Scientist: How does the starting nanobody sit on its target, an ATPase dynein-related AAA domain-containing protein from unclassified Caudoviricetes?

The target sequence is MKEKILIIGRPGTGKTDLANVLAELMNYNLVEEVPSAQWLFVNAKPRTVYVSNSITRAEATVYLKDFTVIAVSNL

The starting design is QLQLVESGGGLVQAGGSLRLSCTASGSRFITGWFRQGPGKEREFVASIFLPLGVLYYVDSVKGRFTISRDNAKNTLYLQMNSLKSEDTAVYYCAAVRRRGNRNEFHWGKGTRVTVSS

Co-folded model of the target and the binder:
């Protein structure tokens, strides 16, 4: 798994629970208040799990190529 | 005691399919699949969040892999289609039990998947 992880999905989909599981498993930091993909591009730190309700998969593809992206299945 | 037993691994050509199974001897509320490729750290593949049944996938497998669960058999499945050489790894199922403010992780021994080109 890459040193930066981003979990994306709508509110109420269990992102926080998954984030806590992964952060504990990997001994990574957890940051849940991520305002944008651009913010992550500038500010992200290694060994950190990030959670966002608003970042889209497309935005992550453009800005966050060095992240492991984990997304909720929408269908 | 909780025991997790994976099966269904093997050798397959690129573009092929495999179905992994994981049978547990007890109840847990979060289950999922992880994998470890040669010389790499173990990575998340897919999970099911109960009781809502919400499915999560790492982006690199979305659209190709499908996680599912048969609650009557307490069995977790990973259907892997359109396999690529980068999917070569030992695949582990995991069960996670919340204990207070920490998670307790249980791992299987793994099943090897090799994708040849």

Colleague: All structures and outcomes here are predictions, with no measured affinities behind them. Numbering runs sequentially along each chain, without an antibody scheme.

The binder's L55, Y57 and D59 form backbone hydrogen bonds with target S73, A71 and V69, along a strand and its adjoining loop. D59 also makes a salt bridge with target R57. Binder Y56 nestles among target residues including I7, L18, I70 and V72, hydrogen bonding to T13 and K15. The binder's F34, F44, F49, V96, F105 and W107 cover a hydrophobic helix face formed by target L18, V21, L22 and L25.

Scientist: With that as the baseline, what happens if the binder takes Y56F and V96H?

Colleague: It comes out far behind in the prediction, with no reliable placement. Y56F removes a hydroxyl from the ring beside target T13 and K15, while V96H replaces a hydrophobic contact to target V21 with a polar ring. Either could be responsible.

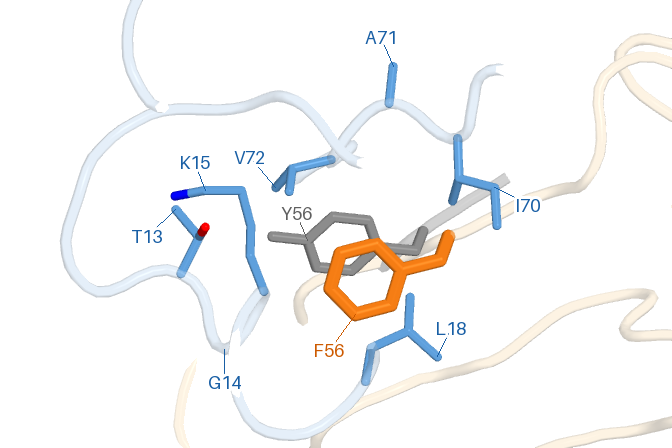
Y56F is shown near target T13, K15 and L18, with the old side chain gray, the new one orange and target residues blue. In every panel, a dashed line is a polar contact in that particular model; the discussion ignores those that don't recur across predictions.

Scientist: What about S47F and Y56S?

Colleague: That design is predicted to bind much worse, and its position is uncertain. Serine probably cannot fill the tyrosine's space between target helix and strand. Binder S47 only grazes target L18, so the effect of enlarging it is unclear.

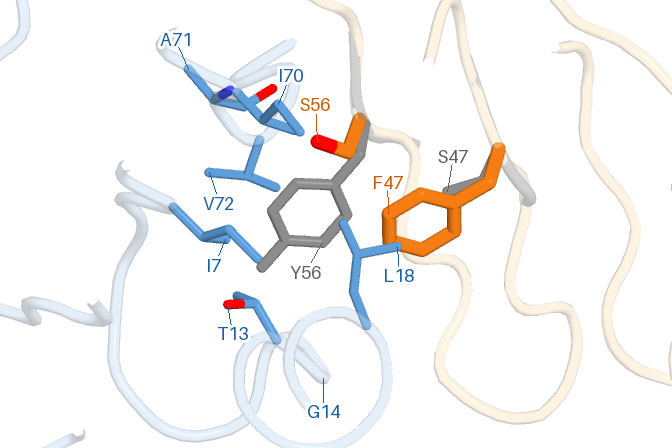
Y56S and S47F are laid onto the baseline pose near target I7, L18 and I70.

Scientist: How do F29Y, Y56F and N103R fare?

Colleague: The design is inferior by the score and has no dependable pose. Binder F29 has no lasting target contact, but N103 hydrogen bonds with target E24. Arginine might disrupt that geometry despite its complementary charge, though the missing hydroxyl at binder position 56 could also matter.

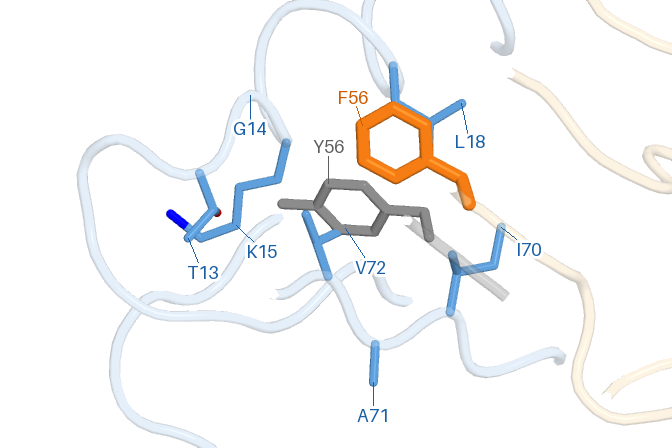
Y56F appears beside target T13, K15 and V72.

Scientist: And F29Y and Y56F with V96H?

Colleague: They fall far behind in the prediction, without a trustworthy placement. Having V96H instead of N103R deepens the loss, suggesting that histidine beside target V21 is the costlier of those changes here.

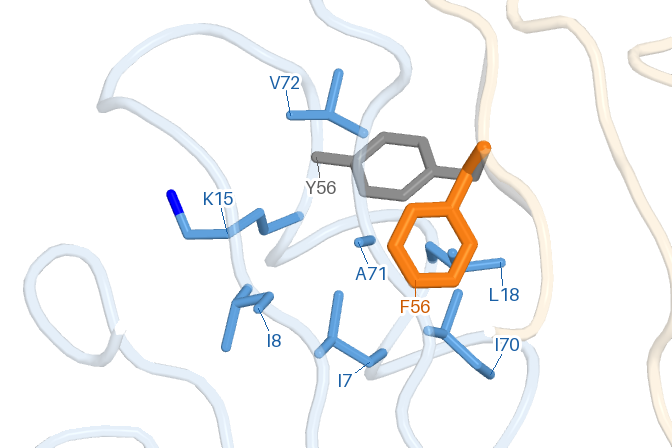
Y56F is overlaid on the baseline pose among target I7, L18 and I70.

Scientist: Suppose V96H is paired with N103R.

Colleague: Predicted binding is much worse, even with binder Y56 intact. The changes may disturb the contacts with target V21 and E24, but the pose is too uncertain to tell.

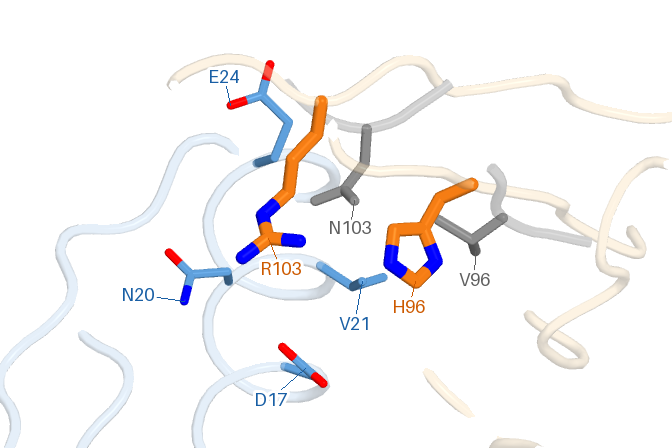
N103R and V96H are shown with target D17, N20, V21 and E24.

Scientist: What do I30V and F105L do?

Colleague: They make the design far inferior by the score. In the baseline, binder I30 just brushes target V21, while F105 lies against target V21, E24 and L25. Shrinking both may leave the helix poorly covered, although no reliable pose confirms it.

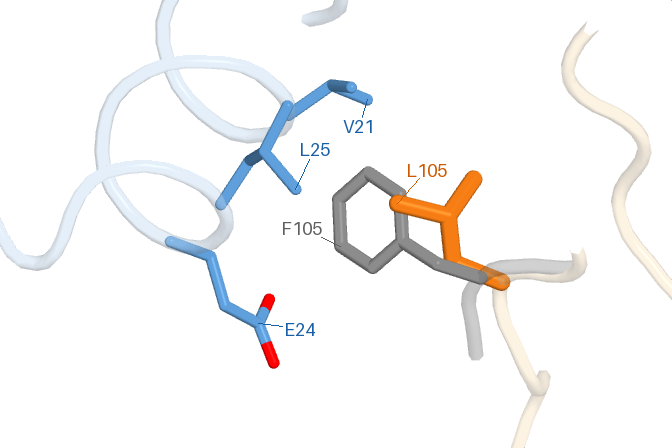
F105L is laid onto the baseline pose beside target V21, E24 and L25.

Scientist: How about Y56V with N103Q?

Colleague: This pair lands far behind in the prediction, with its placement unresolved. Valine lacks the tyrosine's reach and hydroxyl, and the longer glutamine may misalign the hydrogen bonding to target E24. The starting design remains the baseline.

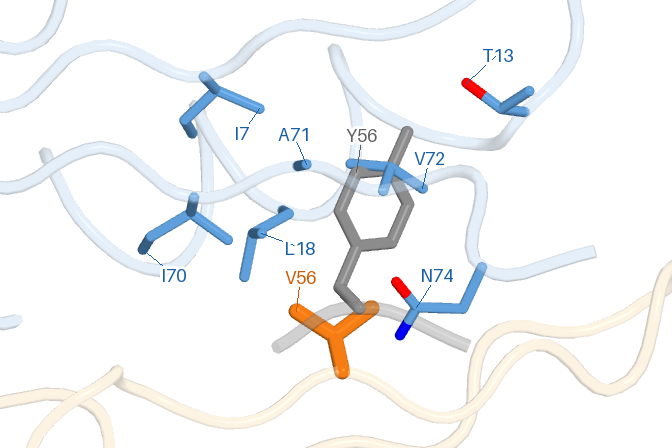
Y56V is drawn among target I7, T13, L18 and V72.

Scientist: What comes of I30W, L55I and F105D?

Colleague: The design is predicted to bind better and becomes the baseline. Binder W30 rests against target V21 and L25, which isoleucine hardly reaches. Binder D105 keeps contact with target E24 and L25 but gives up V21 and brings a negative charge close to E24's. Binder I55 loses the backbone bond to target S73.

The pose also shifts: binder F34 gains target M26, while V54 leaves target T13. Tryptophan's broader coverage plausibly outweighs the losses, but no change is isolated.

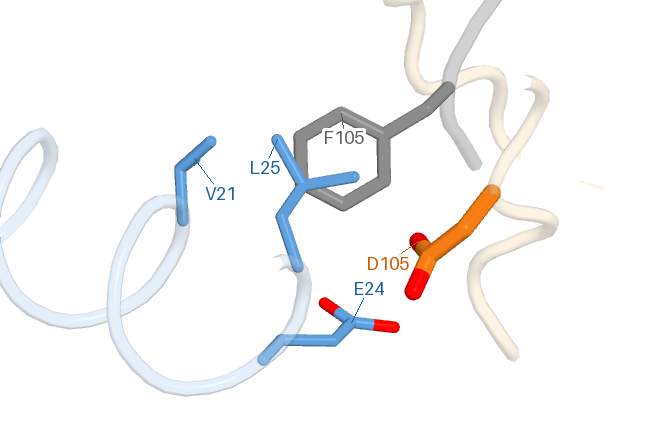
F105D is shown beside target V21, E24 and L25.

Scientist: From there, what about S47R and D105E?

Colleague: That is far inferior by the score, and no pose is dependable. Arginine puts bulk and charge where serine skims hydrophobic target L18. Glutamate retains the negative charge near target E24 on a longer arm. Either could be unfavorable.

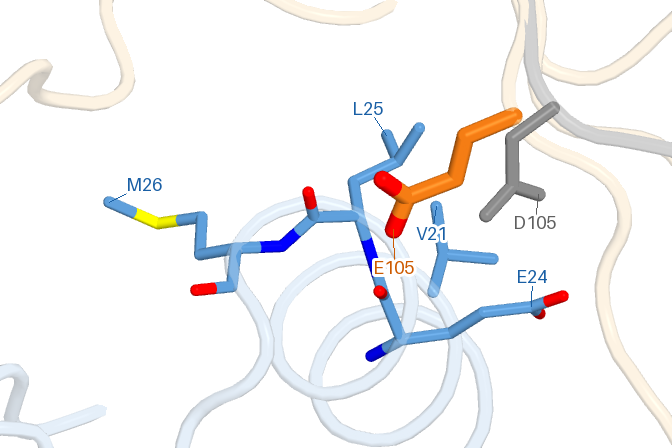
D105E is overlaid on the baseline pose near target E24, L25 and M26.

Scientist: And W30L with D105G?

Colleague: They are predicted to bind much worse. Leucine offers target V21 and L25 less surface, and glycine removes the side chain lying against target E24 and L25. Lost helix coverage is plausible, but the placement is uncertain.

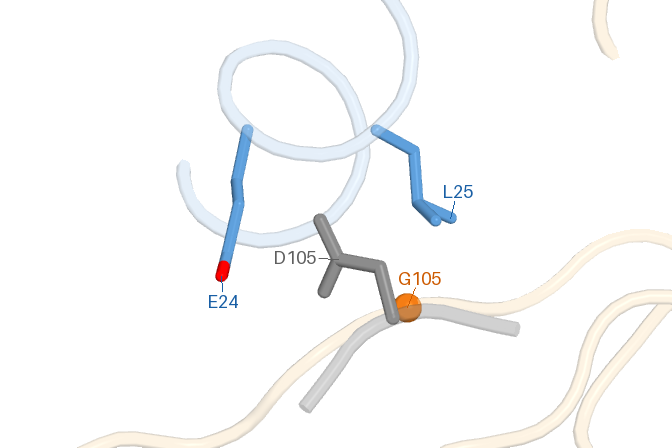
D105G is laid onto the baseline pose beside target E24 and L25.

Scientist: What happens with F29L, S47I, I55M and V96I?

Colleague: The design comes out far behind in the prediction and cannot be placed reliably. Of these binder positions, only 96 has a firm baseline contact, with target L25. Crowding by the isoleucines is possible, but the contacts do not explain the loss.

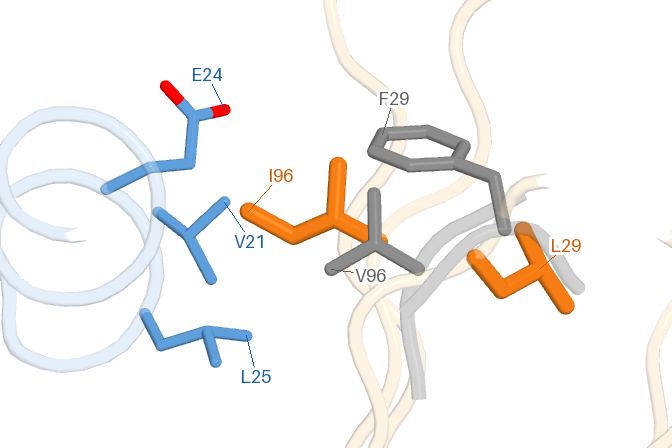
V96I and F29L appear with target V21, E24 and L25.

Scientist: How do V54N and Y56F do?

Colleague: They come out ahead in the prediction, and both carry forward. Binder position 54 has no steady contact either way. Binder F56 gives up the hydrogen bond to target T13's backbone, keeps L18 and V72, and adds G14. Elsewhere, binder E41 gains a hydrogen bond to target Y28.

The hydroxyl therefore seems dispensable here. The earlier Y56F losses may reflect their companion changes or the different starting pose.

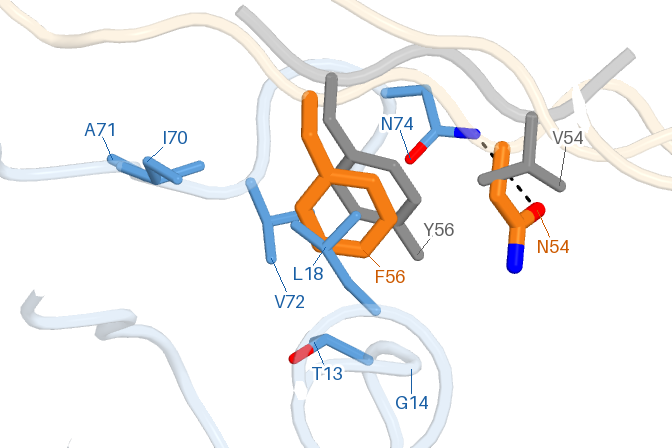
Y56F and V54N are shown with target T13, G14, L18 and V72.

Scientist: What about N54I, F56Y and V96L?

Colleague: By the score, that design is far inferior. Binder Y56 regains its bond to target T13 but loses G14, I54 reaches target L75, and L96 adds target V21. Binder N103 replaces D105 in lying against target E24. These contacts do not explain so large a drop.

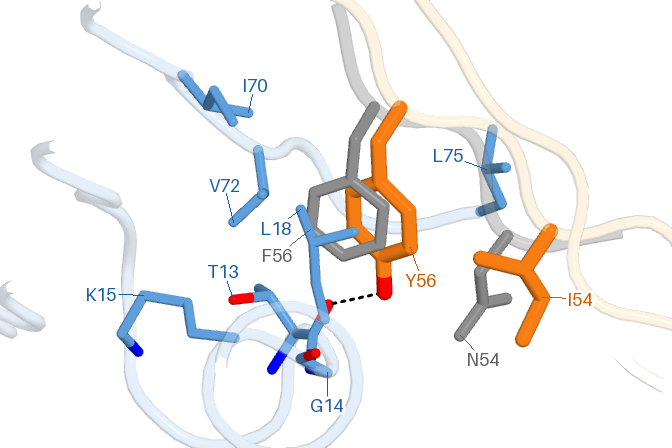
F56Y and N54I are drawn with target T13, L18, V72 and L75.

Scientist: Suppose the changes are S47F, F49L, G53L and D105G.

Colleague: Binding is predicted to be much worse. Binder F47 reaches target V21 and L25, but L49 loses target V21 and W30 loses target L25. Binder G105 trades side-chain contact for a backbone hydrogen bond to target E24, and L53 stays unengaged. Binder D59 also loses its backbone bond to target V69, and E41 its bond to target Y28. Rearranging the helix contacts may thus compromise the strand pairing.

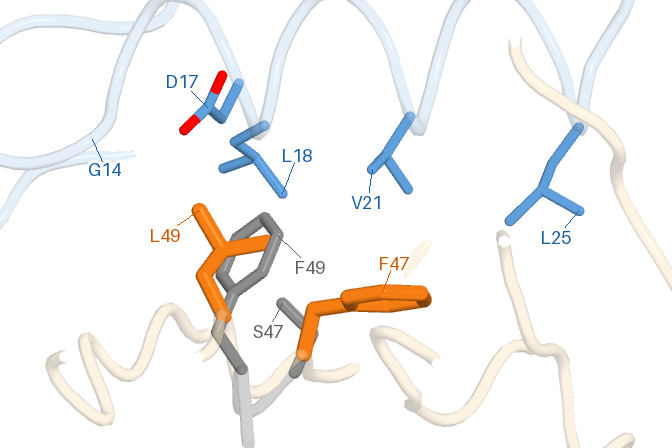
F49L and S47F appear near target D17, L18, V21 and L25.

Scientist: And F29Y, F49W, L52T and N101G?

Colleague: This design is superior by the score and becomes the baseline. Binder W49 keeps target D17 and V21 but releases L18, while the binder's Y29, T52 and G101 make no lasting contact. Binder F56 gains target I7 and T13, and I55 settles against target S73, although E41 loses its bond to target Y28. Snugger seating near the strand may explain the gain, but no single change earns the credit.

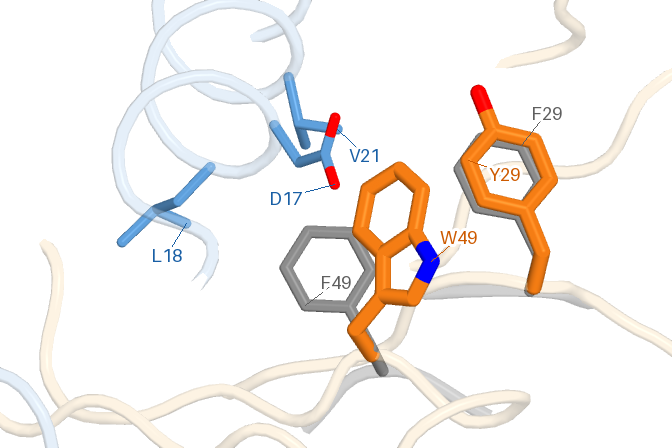
F49W and F29Y are shown with target D17, L18 and V21.

Scientist: What do W49K and F56D do?

Colleague: They put the design far behind in the prediction, with no reliable pose. Lysine could pair with target D17 but sacrifices the broad ring against V21. Aspartate would place a charge among target I7, L18, I70 and V72, where shedding water is probably costly.

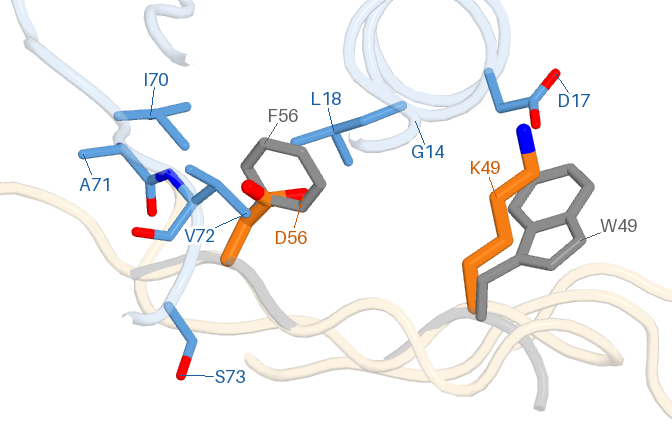
F56D and W49K are laid onto the baseline pose near target D17, L18, I70 and V72.

Scientist: Which design is best overall?

Colleague: The one carrying F29Y, I30W, F49W, L52T, V54N, L55I, Y56F, N101G and F105D. It is predicted to bind far better than the start, with a confidently modelled interface.

Its sequence is QLQLVESGGGLVQAGGSLRLSCTASGSRYWTGWFRQGPGKEREFVASIWLPTGNIFYVDSVKGRFTISRDNAKNTLYLQMNSLKSEDTAVYYCAAVRRRGGRNEDHWGKGTRVTVSS

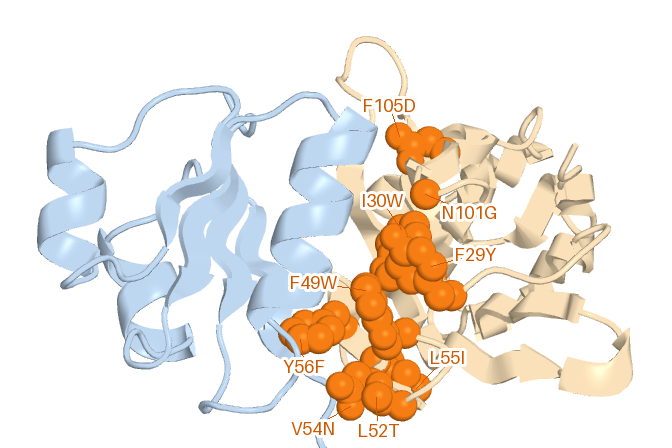
The whole final complex shows the target in pale blue and the binder in pale orange, with side chains that differ from the start as orange spheres.

Scientist: What does this target want from a binder?

Colleague: The predictions favor broad hydrophobic coverage of target L18, V21, L22 and L25, supplied by the binder's aromatic W30, F34, F44, W49 and W107 and a compact V96. They favor an aromatic ring at binder position 56, between helix and strand, with phenylalanine in the best design. That design also pairs the backbone of binder 55, 57 and 59 with target S73, A71 and V69, and keeps binder D59's salt bridge to target R57 and N103's hydrogen bond to target E24.

Because the changes come in groups, the cautions are tentative. On the binder, the predictions disfavor small or charged residues at 56, nonaromatic ones at 49, bulk at 47, and replacing V96 or N103. Aspartate at 105 is tolerated alongside W30 despite nearby target E24, whereas designs with glycine or glutamate there fall behind. Extra contacts alone are not enough: the favored design covers the helix while keeping its hold on the strand.